Designing a minibinder against dTDP-fucosamine acetyltransferase

The target is bacterial dTDP-fucosamine acetyltransferase: MLVRVAQSTDIEMMFDIRTSVTENHQSREEIAELGITPESIAATLATDCCAWIAELAGQSVGFAIANATEATIFGIFVLPKFEGQGAGRALMQAAETWLWSQGLDEIWLLTGNDPSLRAYGFYQHLDWLLTEVVAEGEYAGEAKFTKRRQPCELAS

The starting binder is: MRELVLALYRELISRFGPRMAFYISLAAARVREAARRGEEIDVLEEFSEEFPDEFKDLIREFARRHPGITIEELLIELARVYSYLFRKTFGQ

Backbone model:
Amino acid sequence: MLVRVAQSTDIEMMFDIRTSVTENHQSREEIAELGITPESIAATLATDCCAWIAELAGQSVGFAIANATEATIFGIFVLPKFEGQGAGRALMQAAETWLWSQGLDEIWLLTGNDPSLRAYGFYQHLDWLLTEVVAEGEYAGEAKFTKRRQPCELAS
Amino acid sequence: MRELVLALYRELISRFGPRMAFYISLAAARVREAARRGEEIDVLEEFSEEFPDEFKDLIREFARRHPGITIEELLIELARVYSYLFRKTFGQ
């Protein structure tokens, strides 16, 4: 499993991965109706974001996106047929390492508040701690996981 | 208010195209920068080339009809709608 920083030329591949799923399919047109296009993603990545691509045997199988200003990982997406092969773990390691390098002491993410979801257990196995179910706002009801920078990571 | 801002966001994208989310995000970032520096900004005028007159009129009308939100705050809230939709689309 290889993980690398995404380049602007990878944005089309990220769209291809996102629009290839059958269980939660959205077309590029449906995503564009939300204001989300390759152009808007490129602009987002040019600011306080970074993205990573996971590759297996030269094939892009997943991506992750993090935002340093918000101190968060937006999400990790792995093609269903490549799940369980370490892509998600490798993408999370890259995103967390990068966020620590940005000088952050605590980072967070949101996921569905359902312990039976694979994502929920996945974050716990990566030593993220459930700290809150969001009470108000557009994310109300979502589970907030947090992770703190380890003291030894500051000494290096 | 969140439902009203979401509805405005969807109308703006529908009428002016998906690239408008990009300009909204840039304008919101500029508003945040000005606030950090203690600067006053006319953000709609600064982005006159990116925002059609009709777009700007819709923003001003919304702020006039809802005196609890400024134009600057509205642009920030619209950019937050984009971030929310982005997270729902590319997260999980």

Nothing here is measured in a lab: structures and outcomes alike are computed predictions.

Problem 1. In the starting binder, our first template, I13 rests against target E33 and G35. Binder Y82 contacts target G35 and I36 and hydrogen-bonds to S40, while binder Y84 lies on target E138 and Y139. Is I13Y+Y82L+Y84K a predicted gain, loss or wash?

Solution. A loss. The variant cannot be placed reliably on the target, so there are no contacts to show which mutation is responsible.

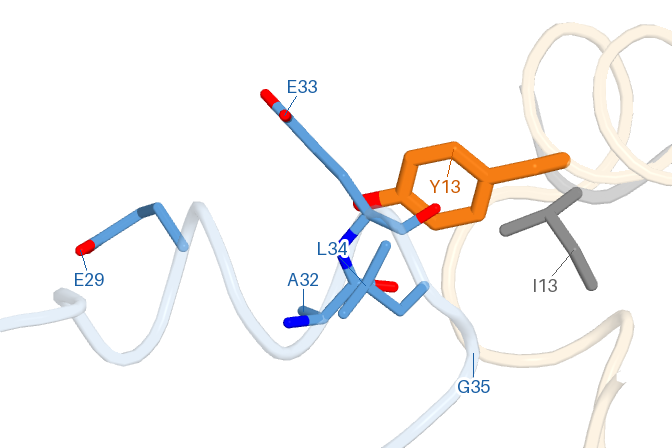
I13Y, laid onto the template's pose near target E33, L34 and G35, with the old side chain gray, the new one orange and target residues blue. Dashes in these pictures mark polar contacts in a single prediction; a bond that most other predictions lack is treated as absent in the text.

Problem 2. Binder R2 forms a salt bridge with target E138, T89 touches target I31 and I36, and F90 sits among target R18, I36, I41 and F63. What happens to predicted binding with R2Y+T89Q+F90W?

Solution. It weakens. Q89 hydrogen-bonds to target Q26 and W90 reaches target M14, F15 and I65, but Y2 cannot keep the salt bridge. Lost charge pairing or crowding by tryptophan may outweigh the added contacts.

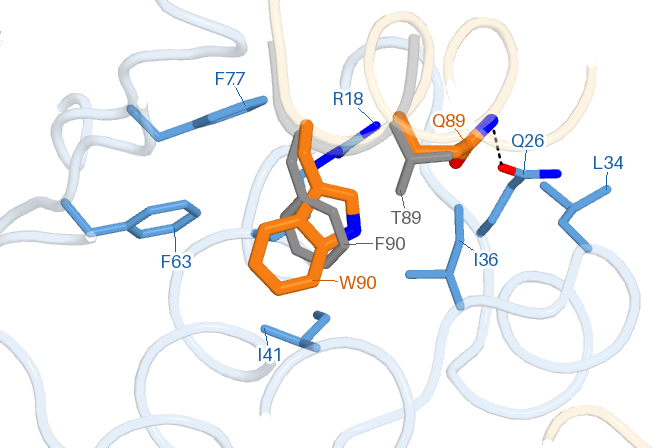
F90W and T89Q among target R18, Q26, I36, I41 and F63.

Problem 3. Binder Y82, on helix 5, lies against target G35 and I36 and hydrogen-bonds to S40. Does Y82F gain or lose predicted affinity compared with the template?

Solution. Neither, and the template stays. F82 loses the hydrogen bond and only grazes target L34, G35 and I36, which suggests that the hydroxyl is dispensable here.

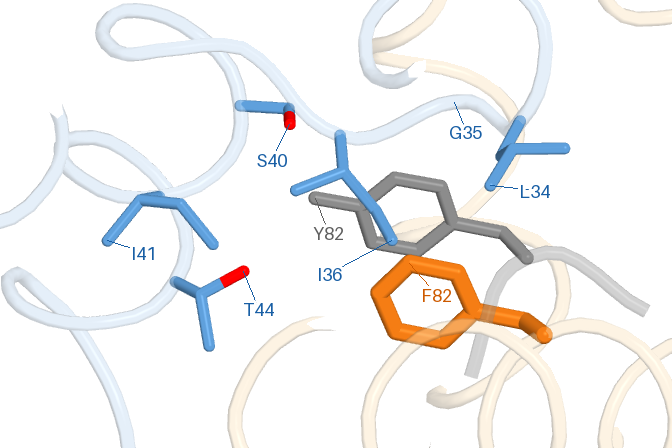
Y82F beside target G35, I36 and S40.

Problem 4. Binder S25, on helix 2, has no lasting contact with the target. Would you classify S25V as enhancing, reducing or neutral for predicted affinity?

Solution. Strongly enhancing, and S25V enters the template. V25 packs against target A43 and T44. Along the same binder helix, L26 now meets target A43, A29 meets target T47, and R32 pairs with target D48, although the salt bridge from R2 to target E138 is lost. Valine probably supplies a small nonpolar knob that seats helix 2 against the target helix.

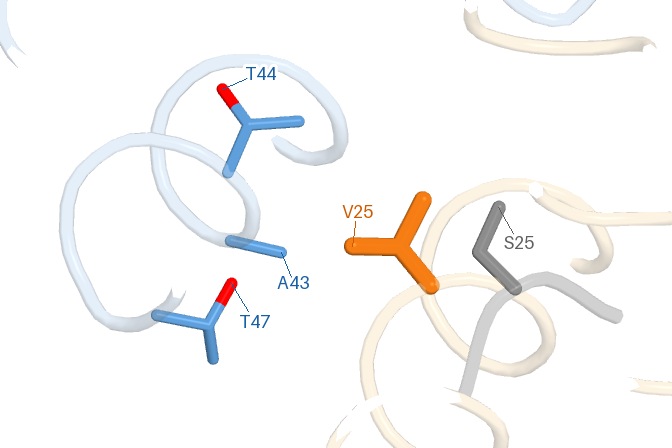
S25V facing target A43, T44 and T47.

Problem 5. Binder L85, on helix 5, only brushes target L34 and I36. Is L85Y an upgrade over the template for predicted binding?

Solution. No, it is a downgrade. Y85 does settle against target L34, so the contacts do not explain the loss.

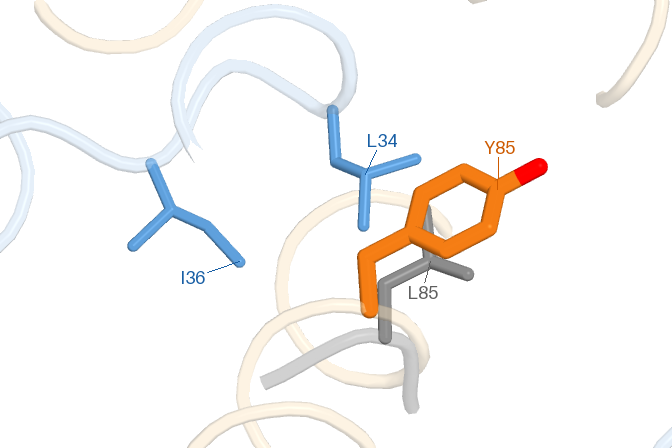
L85Y near target L34 and I36.

Problem 6. Binder E3 grazes target G137, F22 covers target E39, S40 and A43, and Y82 touches target G35, I36, S40 and T44. Is E3N+F22K+Y82Q worth making?

Solution. Probably not; binding is predicted to fall. Q82 hydrogen-bonds to target S40 and the G35 backbone, K22 still touches target E39 and A43, and binder R32 switches from target D48 to E70. Polar bonds may be a poor substitute for ring packing at position 82, though no mutation is isolated here.

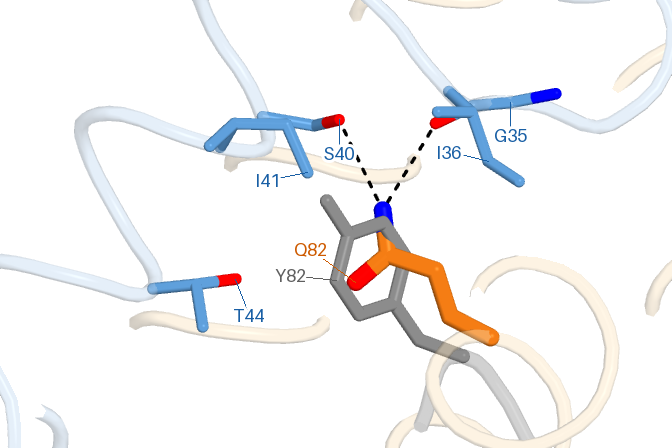
Y82Q beside target G35, I36, S40 and T44.

Problem 7. Binder Y82 spans the target surface from G35 and I36 to S40 and T44. A quick check on Y82K alone: predicted gain, loss or wash?

Solution. A large loss, with no dependable bound arrangement. Since phenylalanine is tolerated in trial 3, the likely trouble is the exchange of an aromatic ring for a flexible, charged chain against an uncharged patch.

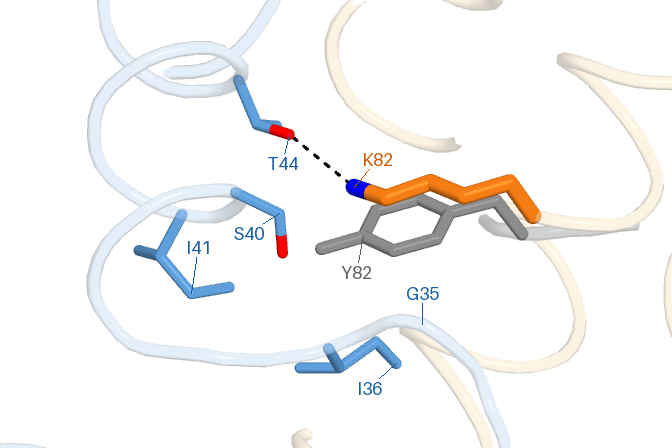
Y82K with target G35, I36, S40, I41 and T44.

Problem 8. Binder F86, on helix 5, nestles among target I36, I41, I65 and F74. What happens to modelled binding if we go with F86E?

Solution. It is roughly unchanged, and the template stays. E86 still touches target I41 and F74 and adds a hydrogen bond to T44. That bond may offset the lost nonpolar contact and the cost of placing an acid here.

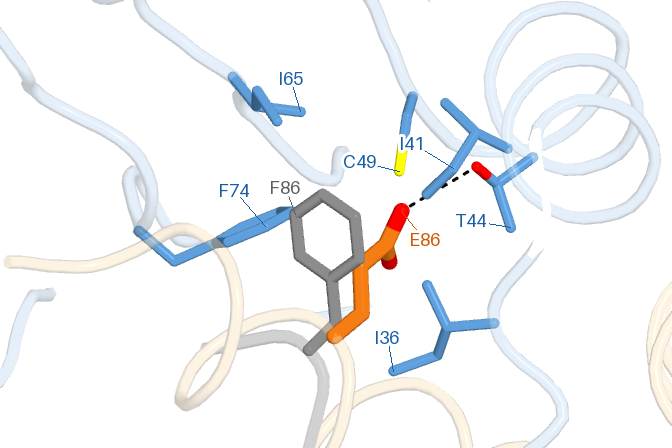
F86E among target I36, I41, T44, I65 and F74.

Problem 9. Binder A29, on helix 2, sits against target T47. Is A29Q expected to gain or lose affinity?

Solution. It is predicted to lose affinity. Q29 keeps the contact and hydrogen-bonds to target D48, but binder R32 loses its salt bridge to that residue, and binder V25 leaves target T44. The longer side chain may disturb the close fit of the helices.

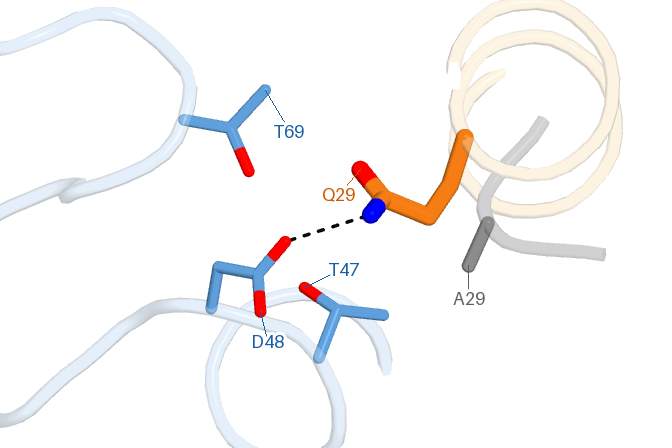
A29Q near target T47, D48 and T69.

Problem 10. Binder F22 lies on target E39, S40 and A43. F86 contacts target I36, I41, I65 and F74, and F90 contacts target F15, R18, I36, I41 and F63. Is F22A+F86L+F90M enhancing, reducing or neutral for computed affinity?

Solution. Enhancing, and all three mutations join the template. A22 keeps target E39 and S40, L86 keeps target I36, I41 and F74, and M90 keeps target R18 and F63. Binder R87 gains a salt bridge to target E70. Smaller or more flexible side chains may let the helices settle better, but the credit belongs to the set.

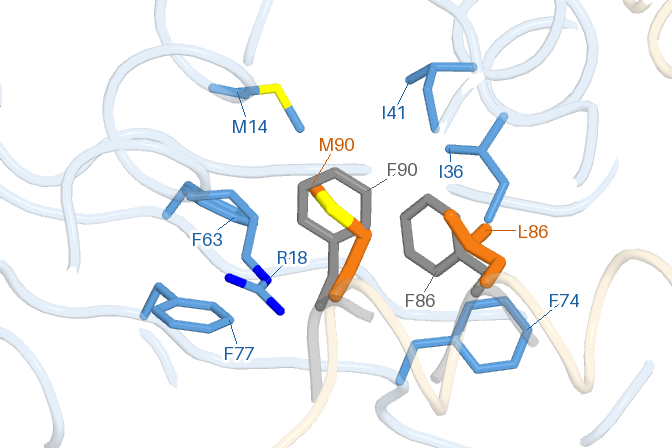
F90M and F86L among target R18, I36, I41, F63 and F74.

Problem 11. In this template, binder L85 still makes only glancing contact with target L34 and I36. Is L85Y a predicted upgrade here?

Solution. Yes, and it is carried forward. Y85 rests on both target L34 and I36, while binder R10 reaches target L34 and binder R87 reaches target L110. The same mutation loses in trial 5, so its effect depends on the background. Perhaps replacing the three phenylalanines lets the tyrosine ring lie more fully on the target loop.

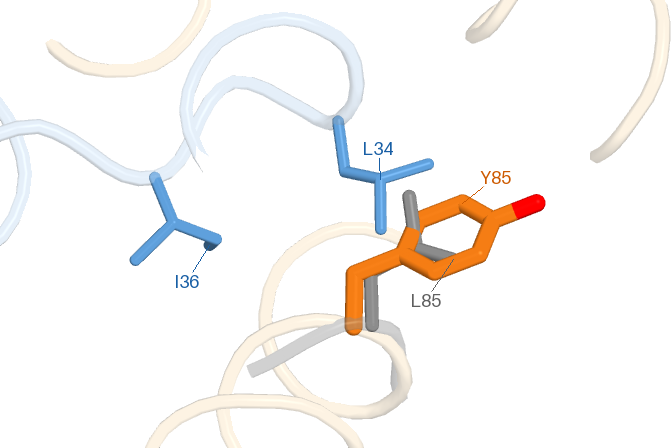
L85Y beside target L34 and I36.

Problem 12. Binder I13 touches target G35, and G91 skims target F74, G75 and F77. Binder R87 lies along target F74, W108, L110 and Y139, hydrogen-bonding to T72, Y139 and the I73 backbone. Is I13F+R87L+G91Q worth a try?

Solution. Probably not; weaker binding is predicted. F13 still touches target G35, and Q91 hydrogen-bonds to target E142 and the L110 backbone. L87 keeps the arginine's packing partners but none of its hydrogen bonds, a plausible cause that this combined trial cannot confirm.

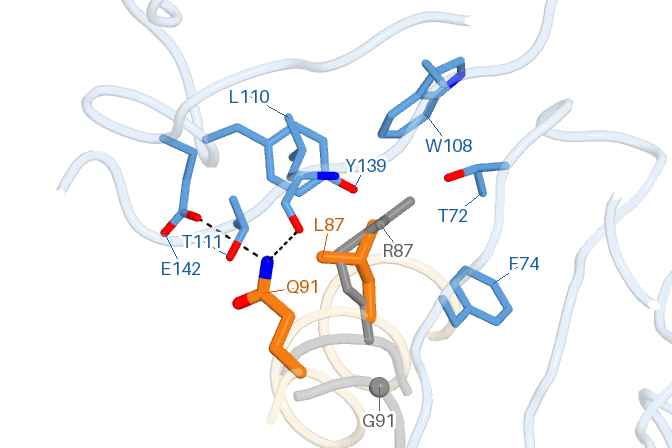
R87L and G91Q among target T72, F74, W108, L110, Y139 and E142.

Problem 13. Binder R19, on helix 2, forms a salt bridge with target E39. Binder L58, on helix 4, and G68, in a loop, have no regular target partner. Is R19K+L58A+G68D a predicted gain, loss or wash?

Solution. A wash, so the template stays. None of the new residues holds a contact with the target, which suggests that the salt bridge contributes little.

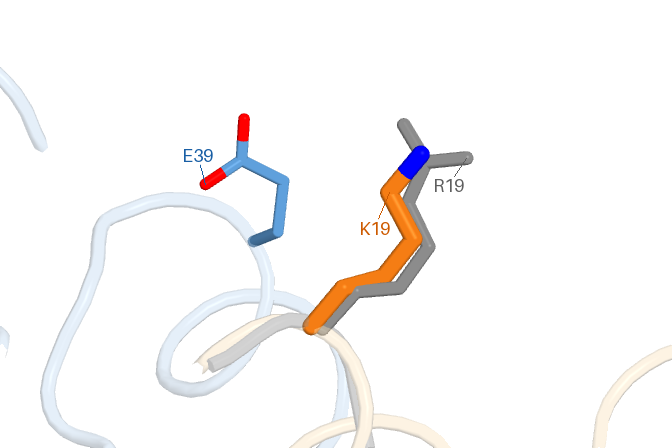
R19K near target E39.

Problem 14. Binder Y84, on helix 5, leans on target E138 and Y139. How does predicted binding respond to Y84V?

Solution. It hardly moves, and Y84 stays. V84 touches the same pair. Binder R2 and K88 lose their salt bridges, while binder L6 gains contact with target E138 and K88 hydrogen-bonds to its backbone. These changes may cancel out.

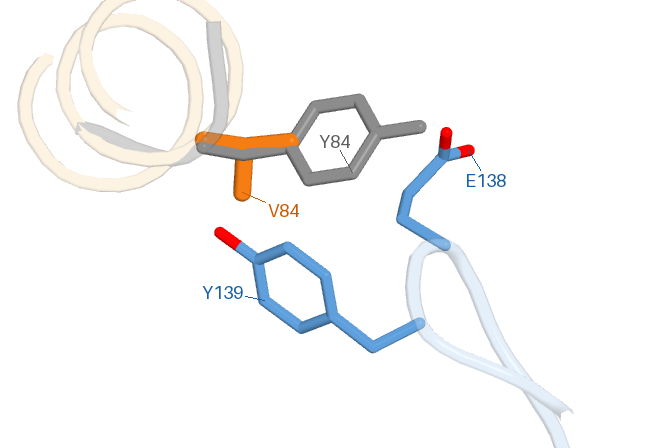
Y84V against target E138 and Y139.

Problem 15. With binder Y84 still on that target loop, does Y84L gain or lose computed affinity?

Solution. Neither, and the template is unchanged. L84 keeps both contacts and adds a backbone hydrogen bond to target Y139, with much the same exchanges elsewhere as valine. The position apparently does not need a ring.

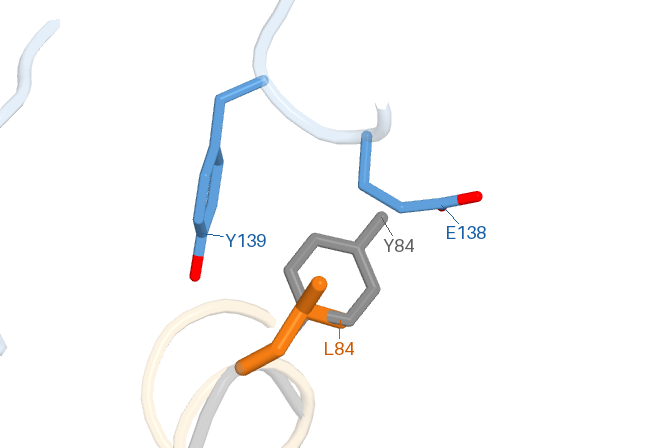
Y84L against target E138 and Y139.

Problem 16. Binder L26, on helix 2, contacts target A43. Would you call L26M enhancing, reducing or neutral for predicted affinity?

Solution. Neutral, so L26 stays. M26 touches the same alanine, and either nonpolar chain seems able to cover it.

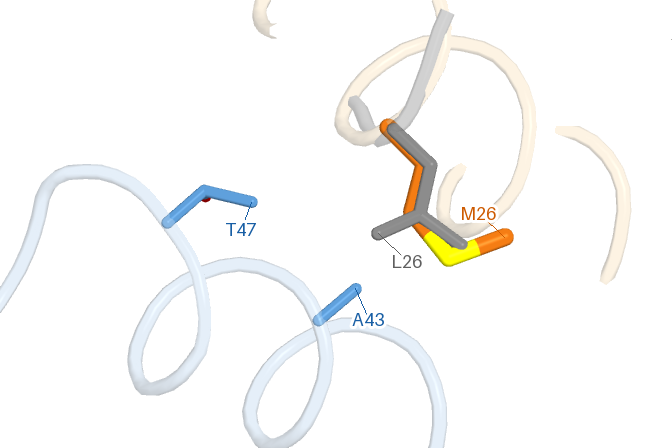
L26M near target A43 and T47.

Problem 17. Binder R80, on helix 5, only just reaches target E70. Is R80K an upgrade for modelled binding?

Solution. No, it is a sideways move and is not kept. K80 preserves both the positive charge and the marginal contact, which probably explains why little changes.

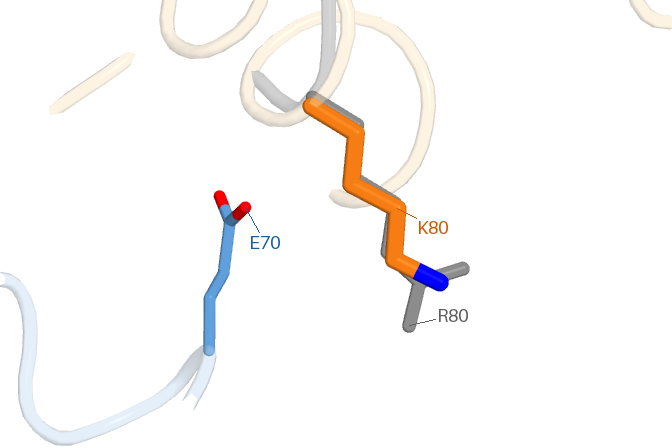
R80K near target E70.

Problem 18. Binder R2 pairs with target E138, V25 fits against target A43 and T44, and L86 contacts target I36, I41 and F74. Is R2E+V25A+L86F worth it?

Solution. Probably not; binding is predicted to fall sharply. E2 loses the salt bridge and puts an acid near target E138, A25 scarcely reaches its partners, and F86 adds target I65. Given trial 4, losing the valine is a likely contributor, although its share cannot be separated.

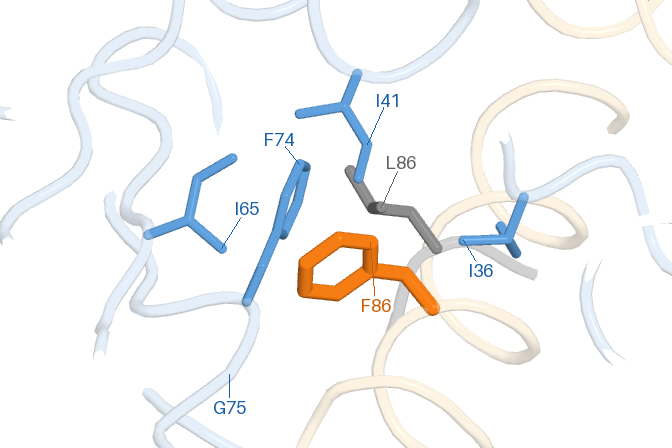
L86F among target I36, I41, I65 and F74.

The best design overall is the template from trial 11, carrying F22A+S25V+L85Y+F86L+F90M. It ranks far above the start, and its interface is predicted with confidence.

Its sequence is: MRELVLALYRELISRFGPRMAAYIVLAAARVREAARRGEEIDVLEEFSEEFPDEFKDLIREFARRHPGITIEELLIELARVYSYYLRKTMGQ

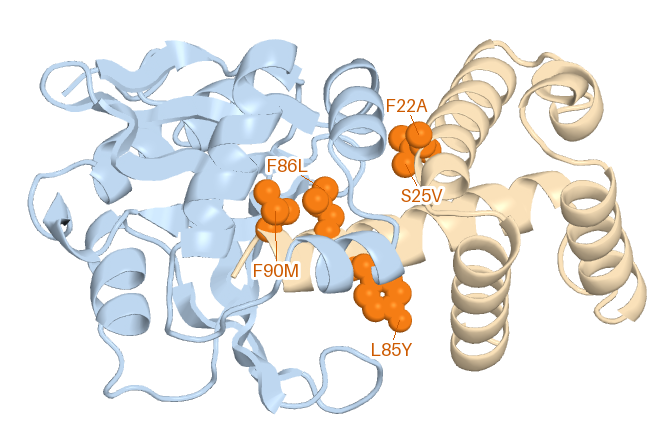
The whole final complex, with the target pale blue, the binder pale orange and the side chains that differ from the start as orange spheres.

The predictions favor a binder that engages this target mainly through helices 2 and 5. On helix 2 they favor compact nonpolar side chains facing the target helix from E39 to D48. Valine at binder position 25 has the clearest support, and alanine at 29 does better than glutamine.

On helix 5, they favor an aromatic ring at 82, near target I36 and S40. Leucine at 86 and methionine at 90 suit the target's nonpolar patch around I41, F63 and F74, as a set with alanine at binder position 22. Tyrosine at 85, over target L34 and I36, helps only in the template that has this set. Arginine at 87 appears worth keeping because it combines packing with hydrogen bonds. Binder positions 19, 26 and 80 accept conservative swaps, and 84 accepts valine or leucine.

The predictions argue against lysine at 82 and glutamine at 29 and, less certainly, against shrinking V25, enlarging position 90 to tryptophan or removing the polar end of R87. They give no consistent reward for extra contacts, so a new one is best weighed against the fit it may disturb.